Interviewer: The target is a toxin from the Terrabacteria group: MEIFGSARKHGIADLDIAHAVDHAMAAGEQDDGKVVYLGPDRAGNMLEVVSVLRDDGTEIVIHAMWMRRIYETYLPDKGDTDG

The starting antibody Fv, numbered sequentially along each chain, is: VH: EVQLVESGGGLVKPGGSLRLSCAASGFTIDDYPMHWVRQTPEKRLEWVATIKADDGSTYFPDSVKGRFTISRDNAKNSLYLQMNSLRAEDTAVYYCAREIVEKGMINNYTMDVWGQGTTVTVSS VL: DIVMTQTPLSLSVTPGQPASISCKSSQRVQTGKGFNYLNWYLQKPGQSPQLLIYYGSKRASGVPDRFSGSGSGTDFTLKISRVEAEDVGVYYCMQSLRFPLTFGGGTKVEIK

Backbone model:
């Protein structure tokens, strides 16, 4: 997996990006050959990481940031107190 | 229990139109991505339509794009496939299918519930 | 389009013996280290397809543990450790990574 400069614009270290992909709690197709990963950095902060799939199977990370709230529904609930 | 029931199949001439229905019970159809898959007389399975739950986006293979539309009616808890300009190669058993929704999955397209199918025959 | 190729086209199996079905994709259907976008379906005689395995190896609810999926990347295998009479039917793989969603041609399993 390769990491492009655009993936670093939010200040996420390459090792944290790799950690989040390797330990992803959710993943799937986003659009146009893009895949999103939701996983923790090395300190346990949730990241969203976006990659592009090339036809030869290589995967290139193009975006990484702290996970936006819109993705919370894909993660296991830790203790909803609605009850 | 969770169930899908297709209807609306029949015999139609080439160039004709047909609307298939899929009634859902045991779950709210608007909460799940939904699919249509057809099975040819040769027993090949072919995906023909998807409607996503989040934004209602629709997707089709080139073989039916522009001729088929997928929609749902939340008040009737039903999914529809409108088929126009039908061709002999559209002859198949048509299944509606629900996509699994589980934590950890984003646009996974795994079909965990299938209906019984409805037969469409396109013949002169 | 991602082409899914199944082998063999048919199997005739003595009851209680193992069976193995191969599915190969023309492109990788894997992302990251462990996300394999490969499903297995069984269509029993006179029935609609039913989900057996997703993510390459995860069993769907209610599927017996004699069914197991393995493989990654482009090469996937469904194994039935001990074939029973109820396992008769046509097995289909499907890639779920990229539109158009595509199925293998099917593998017919029979009891001899």

Designer: All structures and outcomes here are computed predictions, untested by experiment.

Interviewer: Would VH K52Y and K103G with VL T31V and K33E strengthen the grip?

Designer: VH K52 grazes target E29 and D31, and VH K103 contacts target T73 through P76. VL T31 hydrogen-bonds to target Y37, and VL K33 forms a salt bridge with target D22. No, the predicted grip is far weaker, with no reliable pose. Glutamate may repel D22, but any of the mutations could contribute.

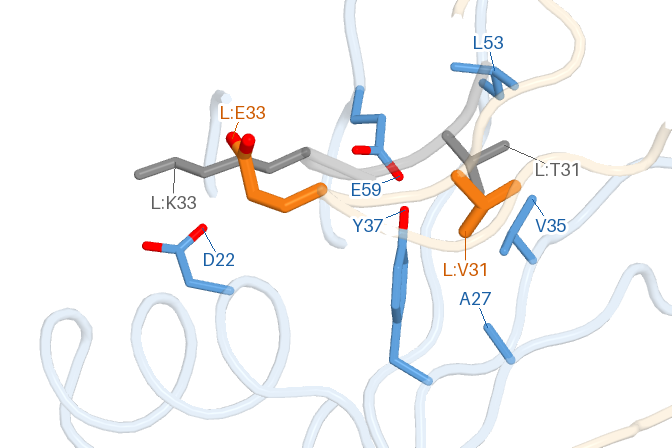
VL T31V and K33E near target D22, V35 and Y37, with old side chains gray, new ones orange and target residues blue. Dashes in these pictures mark polar contacts in a single prediction; the text counts only contacts that most of the models share.

Interviewer: Could VH G104R with VL G32V, F35I and Y37V weaken the interaction?

Designer: Both glycines make backbone hydrogen bonds, VH G104 to target A27 and Y74, VL G32 to target Y37 and E59. Both aromatics lie by target A27. Yes, it likely weakens it greatly. No dependable pose emerges, perhaps because side chains crowd the closely approaching backbones.

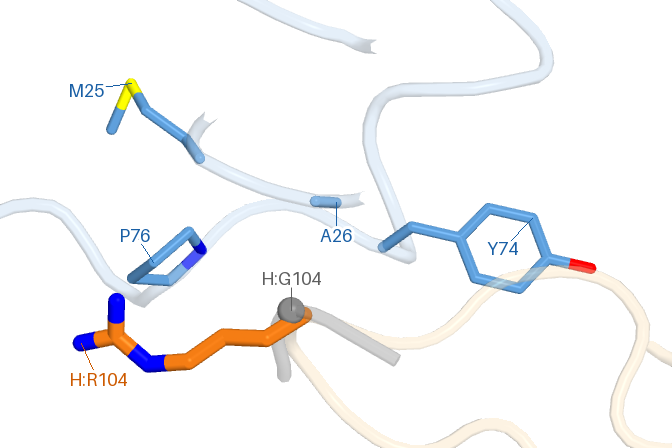
VH G104R near target M25, A26 and Y74.

Interviewer: Is VH K52N and G104L with VL F35M and Y55M an upgrade?

Designer: Besides that same lysine and glycine, this changes VL F35, which rests against target A24, A27 and Y37, and VL Y55, which skims target A27. No, it's a large predicted downgrade, without a clear pose. Losing the glycine is again a suspect.

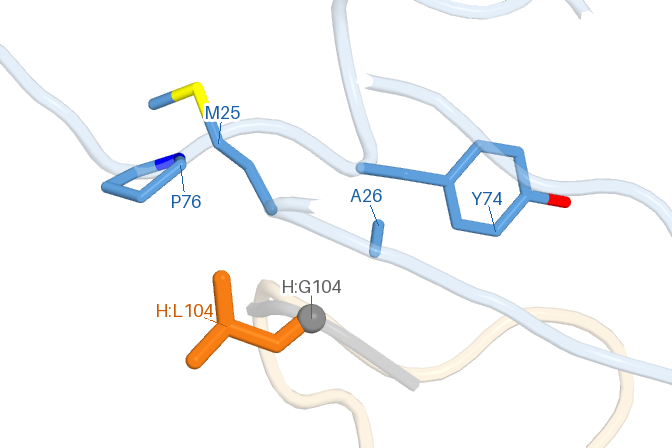
VH G104L near target M25, A26 and Y74.

Interviewer: How's binding affected by VH I106D and N107K with VL K33Y and R98W?

Designer: VH I106 nestles against target V36, L38 and Y74, and VH N107 bonds to target E29's backbone. VL K33 and R98 pair with target D22 and D55. Predicted binding suffers badly, and placement becomes uncertain. Burying aspartate in a hydrophobic patch while removing salt bridges is probably costly.

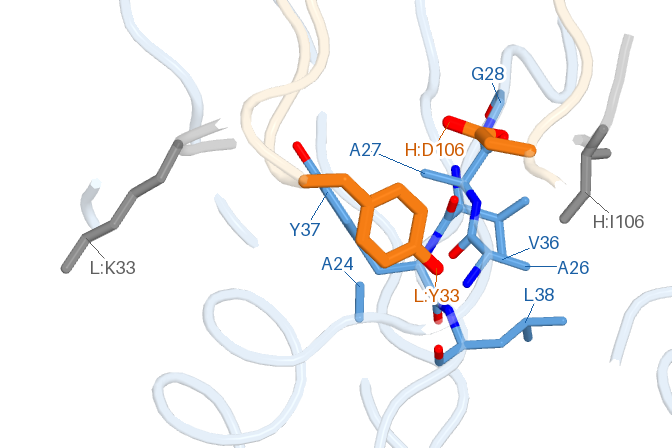
VH I106D and VL K33Y, laid onto the earlier pose, near target A24, V36 and L38.

Interviewer: Would VH G104K and M105L with VL T31W and F35R tighten the hold?

Designer: VH G104 bonds to target A27 and Y74, which VH M105 only brushes. Both VL residues contact target Y37. No, the modelled hold is much weaker, with no trustworthy pose. Lysine and tryptophan may be too bulky where small residues sat.

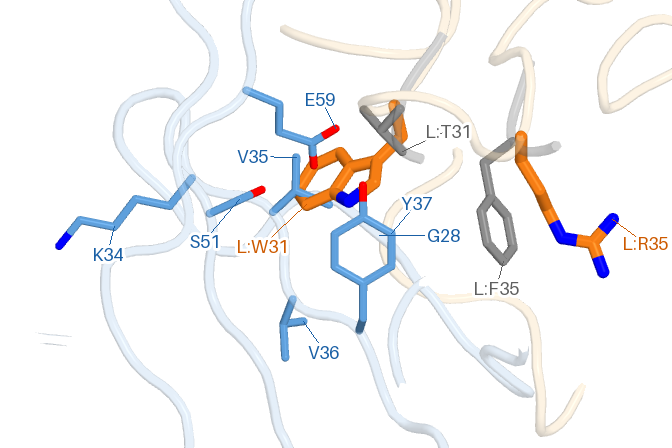
VL T31W and F35R, laid onto the earlier pose, near target V35, Y37 and E59.

Interviewer: Could VH M105L with VL G34D weaken binding?

Designer: The methionine lightly touches target A27 and Y74, while the glycine has no lasting contact. Unlikely; predicted binding strengthens, making this the best design so far. Leucine keeps the same light touch and aspartate finds no steady partner, so the contacts don't explain the gain.

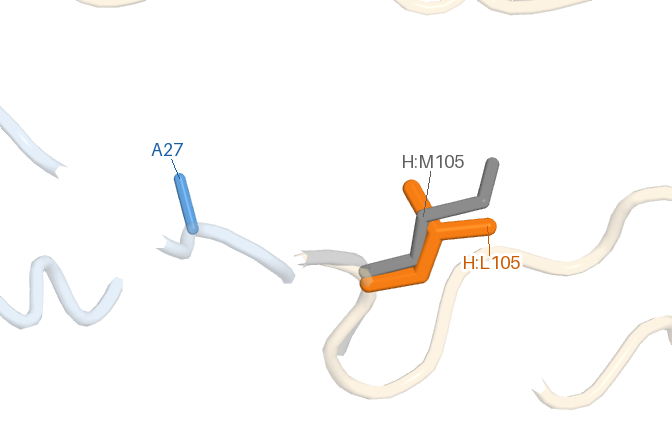
VH M105L beside target A27.

Interviewer: Is adding VH G104D and L105N with VL Y55F and L97K an upgrade?

Designer: VH G104 and VL Y55 bond to target A27's backbone. VH L105 grazes that residue, and VL L97 grazes target E29, V35 and L53. No, it's a steep predicted downgrade, leaving no settled pose. Disturbed backbone pairing at VH 104 is one plausible cause.

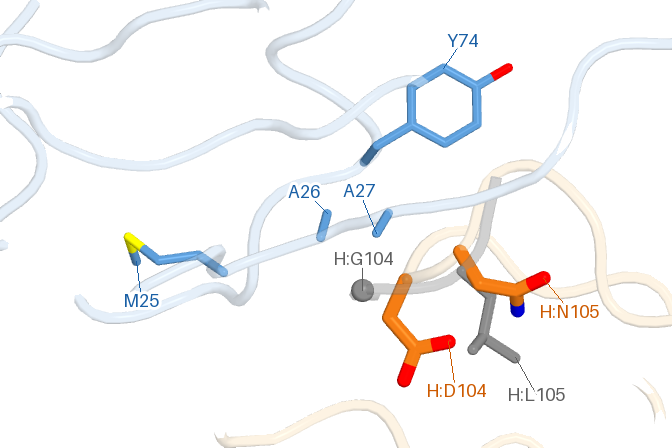
VH G104D and L105N near target A26, A27 and Y74.

Interviewer: How's binding affected by VH K52N and L105F?

Designer: In the best design so far, VH K52 forms salt bridges with target E29 and D31, while VH L105 skims target A27 and Y74. Very negatively, the prediction says, with no reliable pose. Losing the charge beside those acids may matter, though neither mutation is isolated.

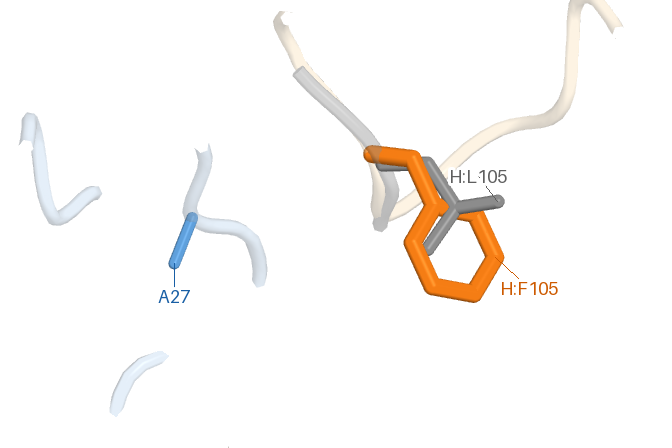
VH L105F beside target A27.

Interviewer: Would VH G104E with VL G32P strengthen the grip?

Designer: The VH glycine bonds to target A27 and Y74, the VL glycine to target Y37 and E59. No, the computed grip weakens sharply, and the pose is unresolved. Proline lacks a backbone amide hydrogen to donate, and glutamate may not fit where glycine does.

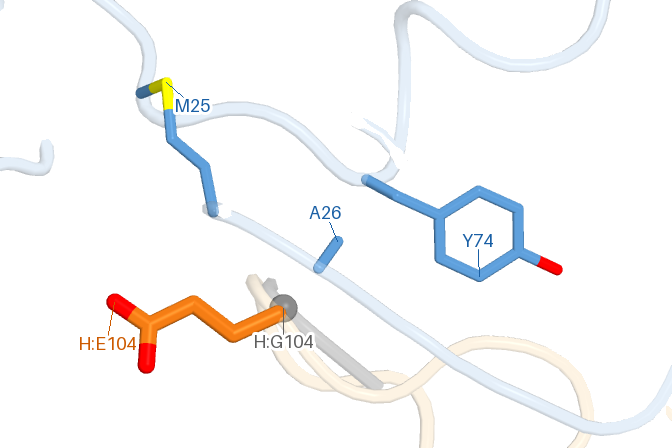
VH G104E near target M25, A26 and Y74.

Interviewer: Could VH K103V with VL G32Y weaken the interaction?

Designer: VH K103 bonds to target T73's backbone and leans on target L75 and P76, while VL G32 has the bonds just described. Yes, it is expected to weaken severely. No convincing pose remains, possibly because the VL loop has no room for a ring there.

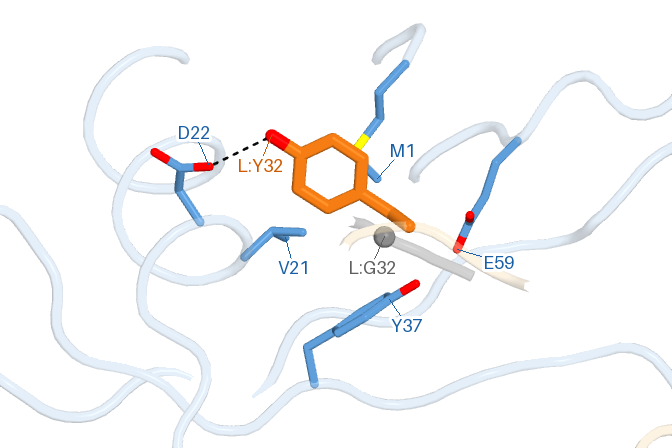
VL G32Y near target D22, Y37 and E59.

Interviewer: Is VH Y59K with L105Y an upgrade?

Designer: VH Y59 hydrogen-bonds to target D31, and VH L105 brushes target A27 and Y74. Yes, it's a predicted upgrade, and both carry forward. The new residues only graze those same partners. Elsewhere, VH K103 gains packing against target Y74, and target A26 trades contact with VH I106 for VL F35. Lysine may suit the acidic surroundings, but the contacts don't settle the cause.

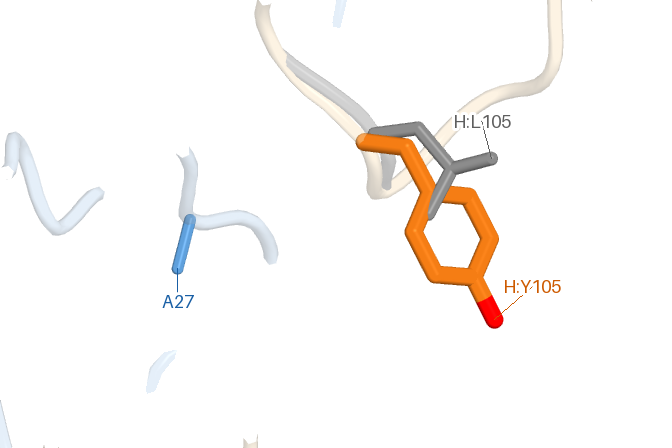
VH L105Y beside target A27.

Interviewer: How's binding affected by VL Y37F and A60F?

Designer: VL Y37 rests on target G28, and VL A60 has no steady contact. Negatively, in the prediction. VL F37 still meets G28, but VL G32 loses its bond to target E59, and VL F35 and L97 lose packing against target Y37 and L53. The loops may shift subtly.

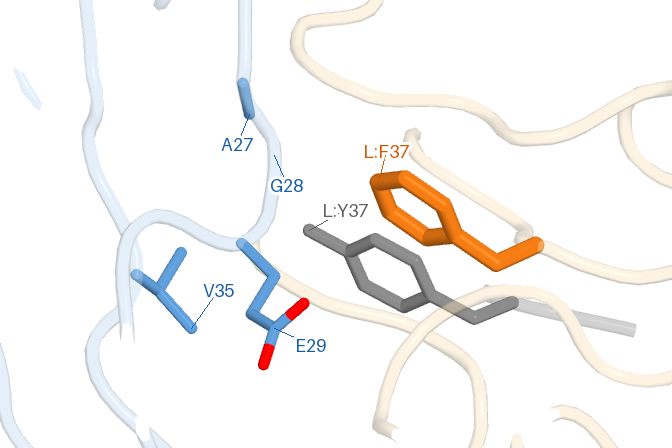
VL Y37F near target A27, G28 and V35.

Interviewer: Would VH K103Q with VL R28K, Y55F and R98Y strengthen the hold?

Designer: VH K103 lies along target T73 through P76, and VL R28 has no stable partner. VL Y55 bonds to target A27, and VL R98 pairs with target D55. No, the modelled hold weakens. VH Q103 and VL K28 bond to the backbones of target L75 and G57, and VL Y98 meets target G33 and L53. These apparently don't repay the lost salt bridge and hydroxyl bond.

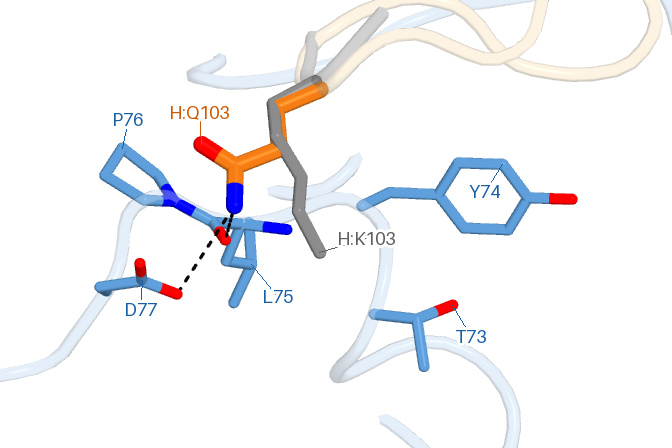
VH K103Q near target T73, L75 and P76.

Interviewer: Could VH E99N and I106L with VL T31I and Y37F weaken binding?

Designer: VH E99 has no steady contact, and VH I106 occupies the hydrophobic patch. VL T31 touches target V35, Y37 and E59, and VL Y37 touches target G28. Unlikely; binding is predicted to strengthen, and this candidate becomes the best design so far. VH L106 reaches target A26 and Y71, VL I31 lies against target G28, E29, V35 and Y37, and VL R98 gains a salt bridge to target E29. Added packing may outweigh the hydrogen bonds lost, though no single mutation earns the credit.

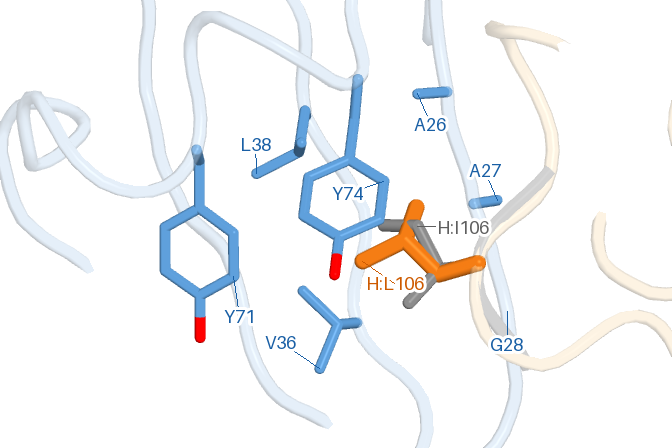
VH I106L near target L38, Y71 and Y74.

Interviewer: Is VH Y105K with L106V an upgrade on that?

Designer: VH Y105 skims target A27 and Y74, while VH L106 presses against target A26, A27, L38, Y71 and Y74. No, it's a major predicted downgrade, with no dependable pose. Valine may be too short for the patch, though lysine could also contribute.

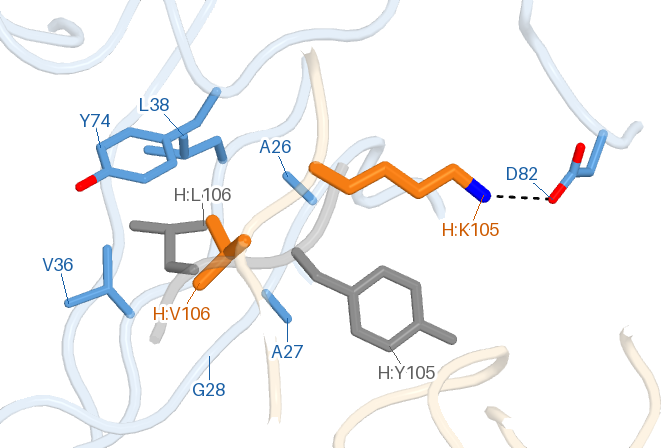
VH Y105K and L106V near target A27, L38 and Y74.

Interviewer: How's binding affected by reverting with VH K59Y and L106I?

Designer: VH K59 now forms a salt bridge with target D31, and VH L106 fills the patch. It isn't, really: predicted binding is similar, so neither is kept. Tyrosine hydrogen-bonds to D31, and isoleucine touches target V36 instead of Y71, plausibly even trades.

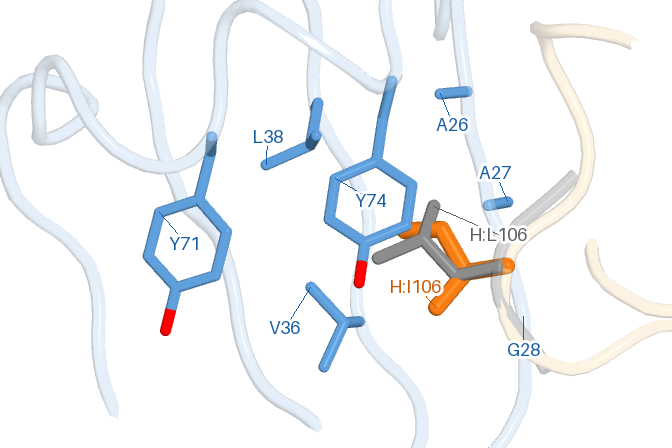
VH L106I near target V36, L38 and Y71.

Interviewer: Would VH K103G with L106I strengthen the grip?

Designer: VH K103 lies along target T73 through P76 and pairs with target D77, while VH L106 sits in the patch. Yes, predicted binding strengthens, and both are kept. Glycine only brushes target Y74 through P76, isoleucine again reaches target V36, and VL R98 gains packing against target E29. Glycine might let the loop settle, but the contacts don't establish that.

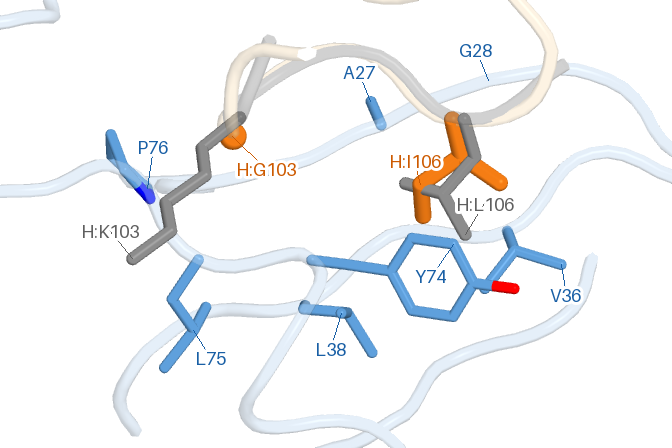
VH K103G and L106I near target V36, L38, Y74 and P76.

Interviewer: Which candidate is best overall?

Designer: That one, predicted to bind far better than the start. It carries VH Y59K, E99N, K103G and M105Y with VL T31I, G34D and Y37F: VH: EVQLVESGGGLVKPGGSLRLSCAASGFTIDDYPMHWVRQTPEKRLEWVATIKADDGSTKFPDSVKGRFTISRDNAKNSLYLQMNSLRAEDTAVYYCARNIVEGGYINNYTMDVWGQGTTVTVSS VL: DIVMTQTPLSLSVTPGQPASISCKSSQRVQIGKDFNFLNWYLQKPGQSPQLLIYYGSKRASGVPDRFSGSGSGTDFTLKISRVEAEDVGVYYCMQSLRFPLTFGGGTKVEIK

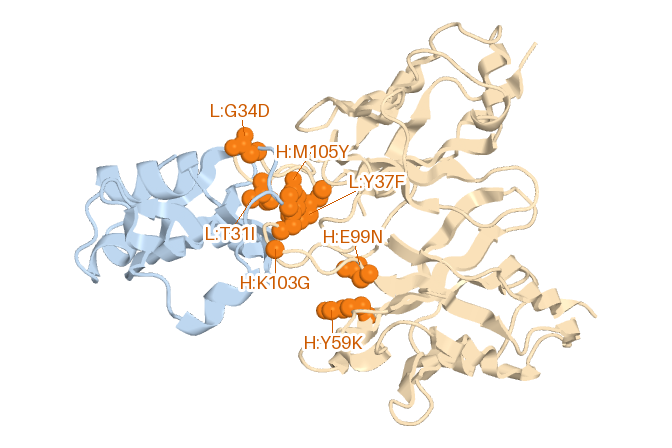
The final complex, with the target pale blue, the binder pale orange and side chains that differ from the start as orange spheres.

Interviewer: What does this target want from a binder?

Designer: The predictions favor glycine at VH 104, pairing with the backbone of target A27 and Y74, and at VL 32, bonding to target Y37. They favor isoleucine or leucine at VH 106 against target L38 and Y74, with VH N107 bonding to target E29's backbone. Hydrophobic VL I31 covers target V35 and Y37, and VL F35 covers target A24 through A27.

Around that core, positive side chains meet the target's acids: VH K52 and K59 at D31, VL K33 at D22, and VL R98 at E29. Tyrosine also appears workable at VH 59.

The predictions discourage replacing those two glycines, putting a charged or shorter residue at VH 106, or removing the charge at VH 52, VL 33 or VL 98. Because the mutations come in groups, each preference remains an inference.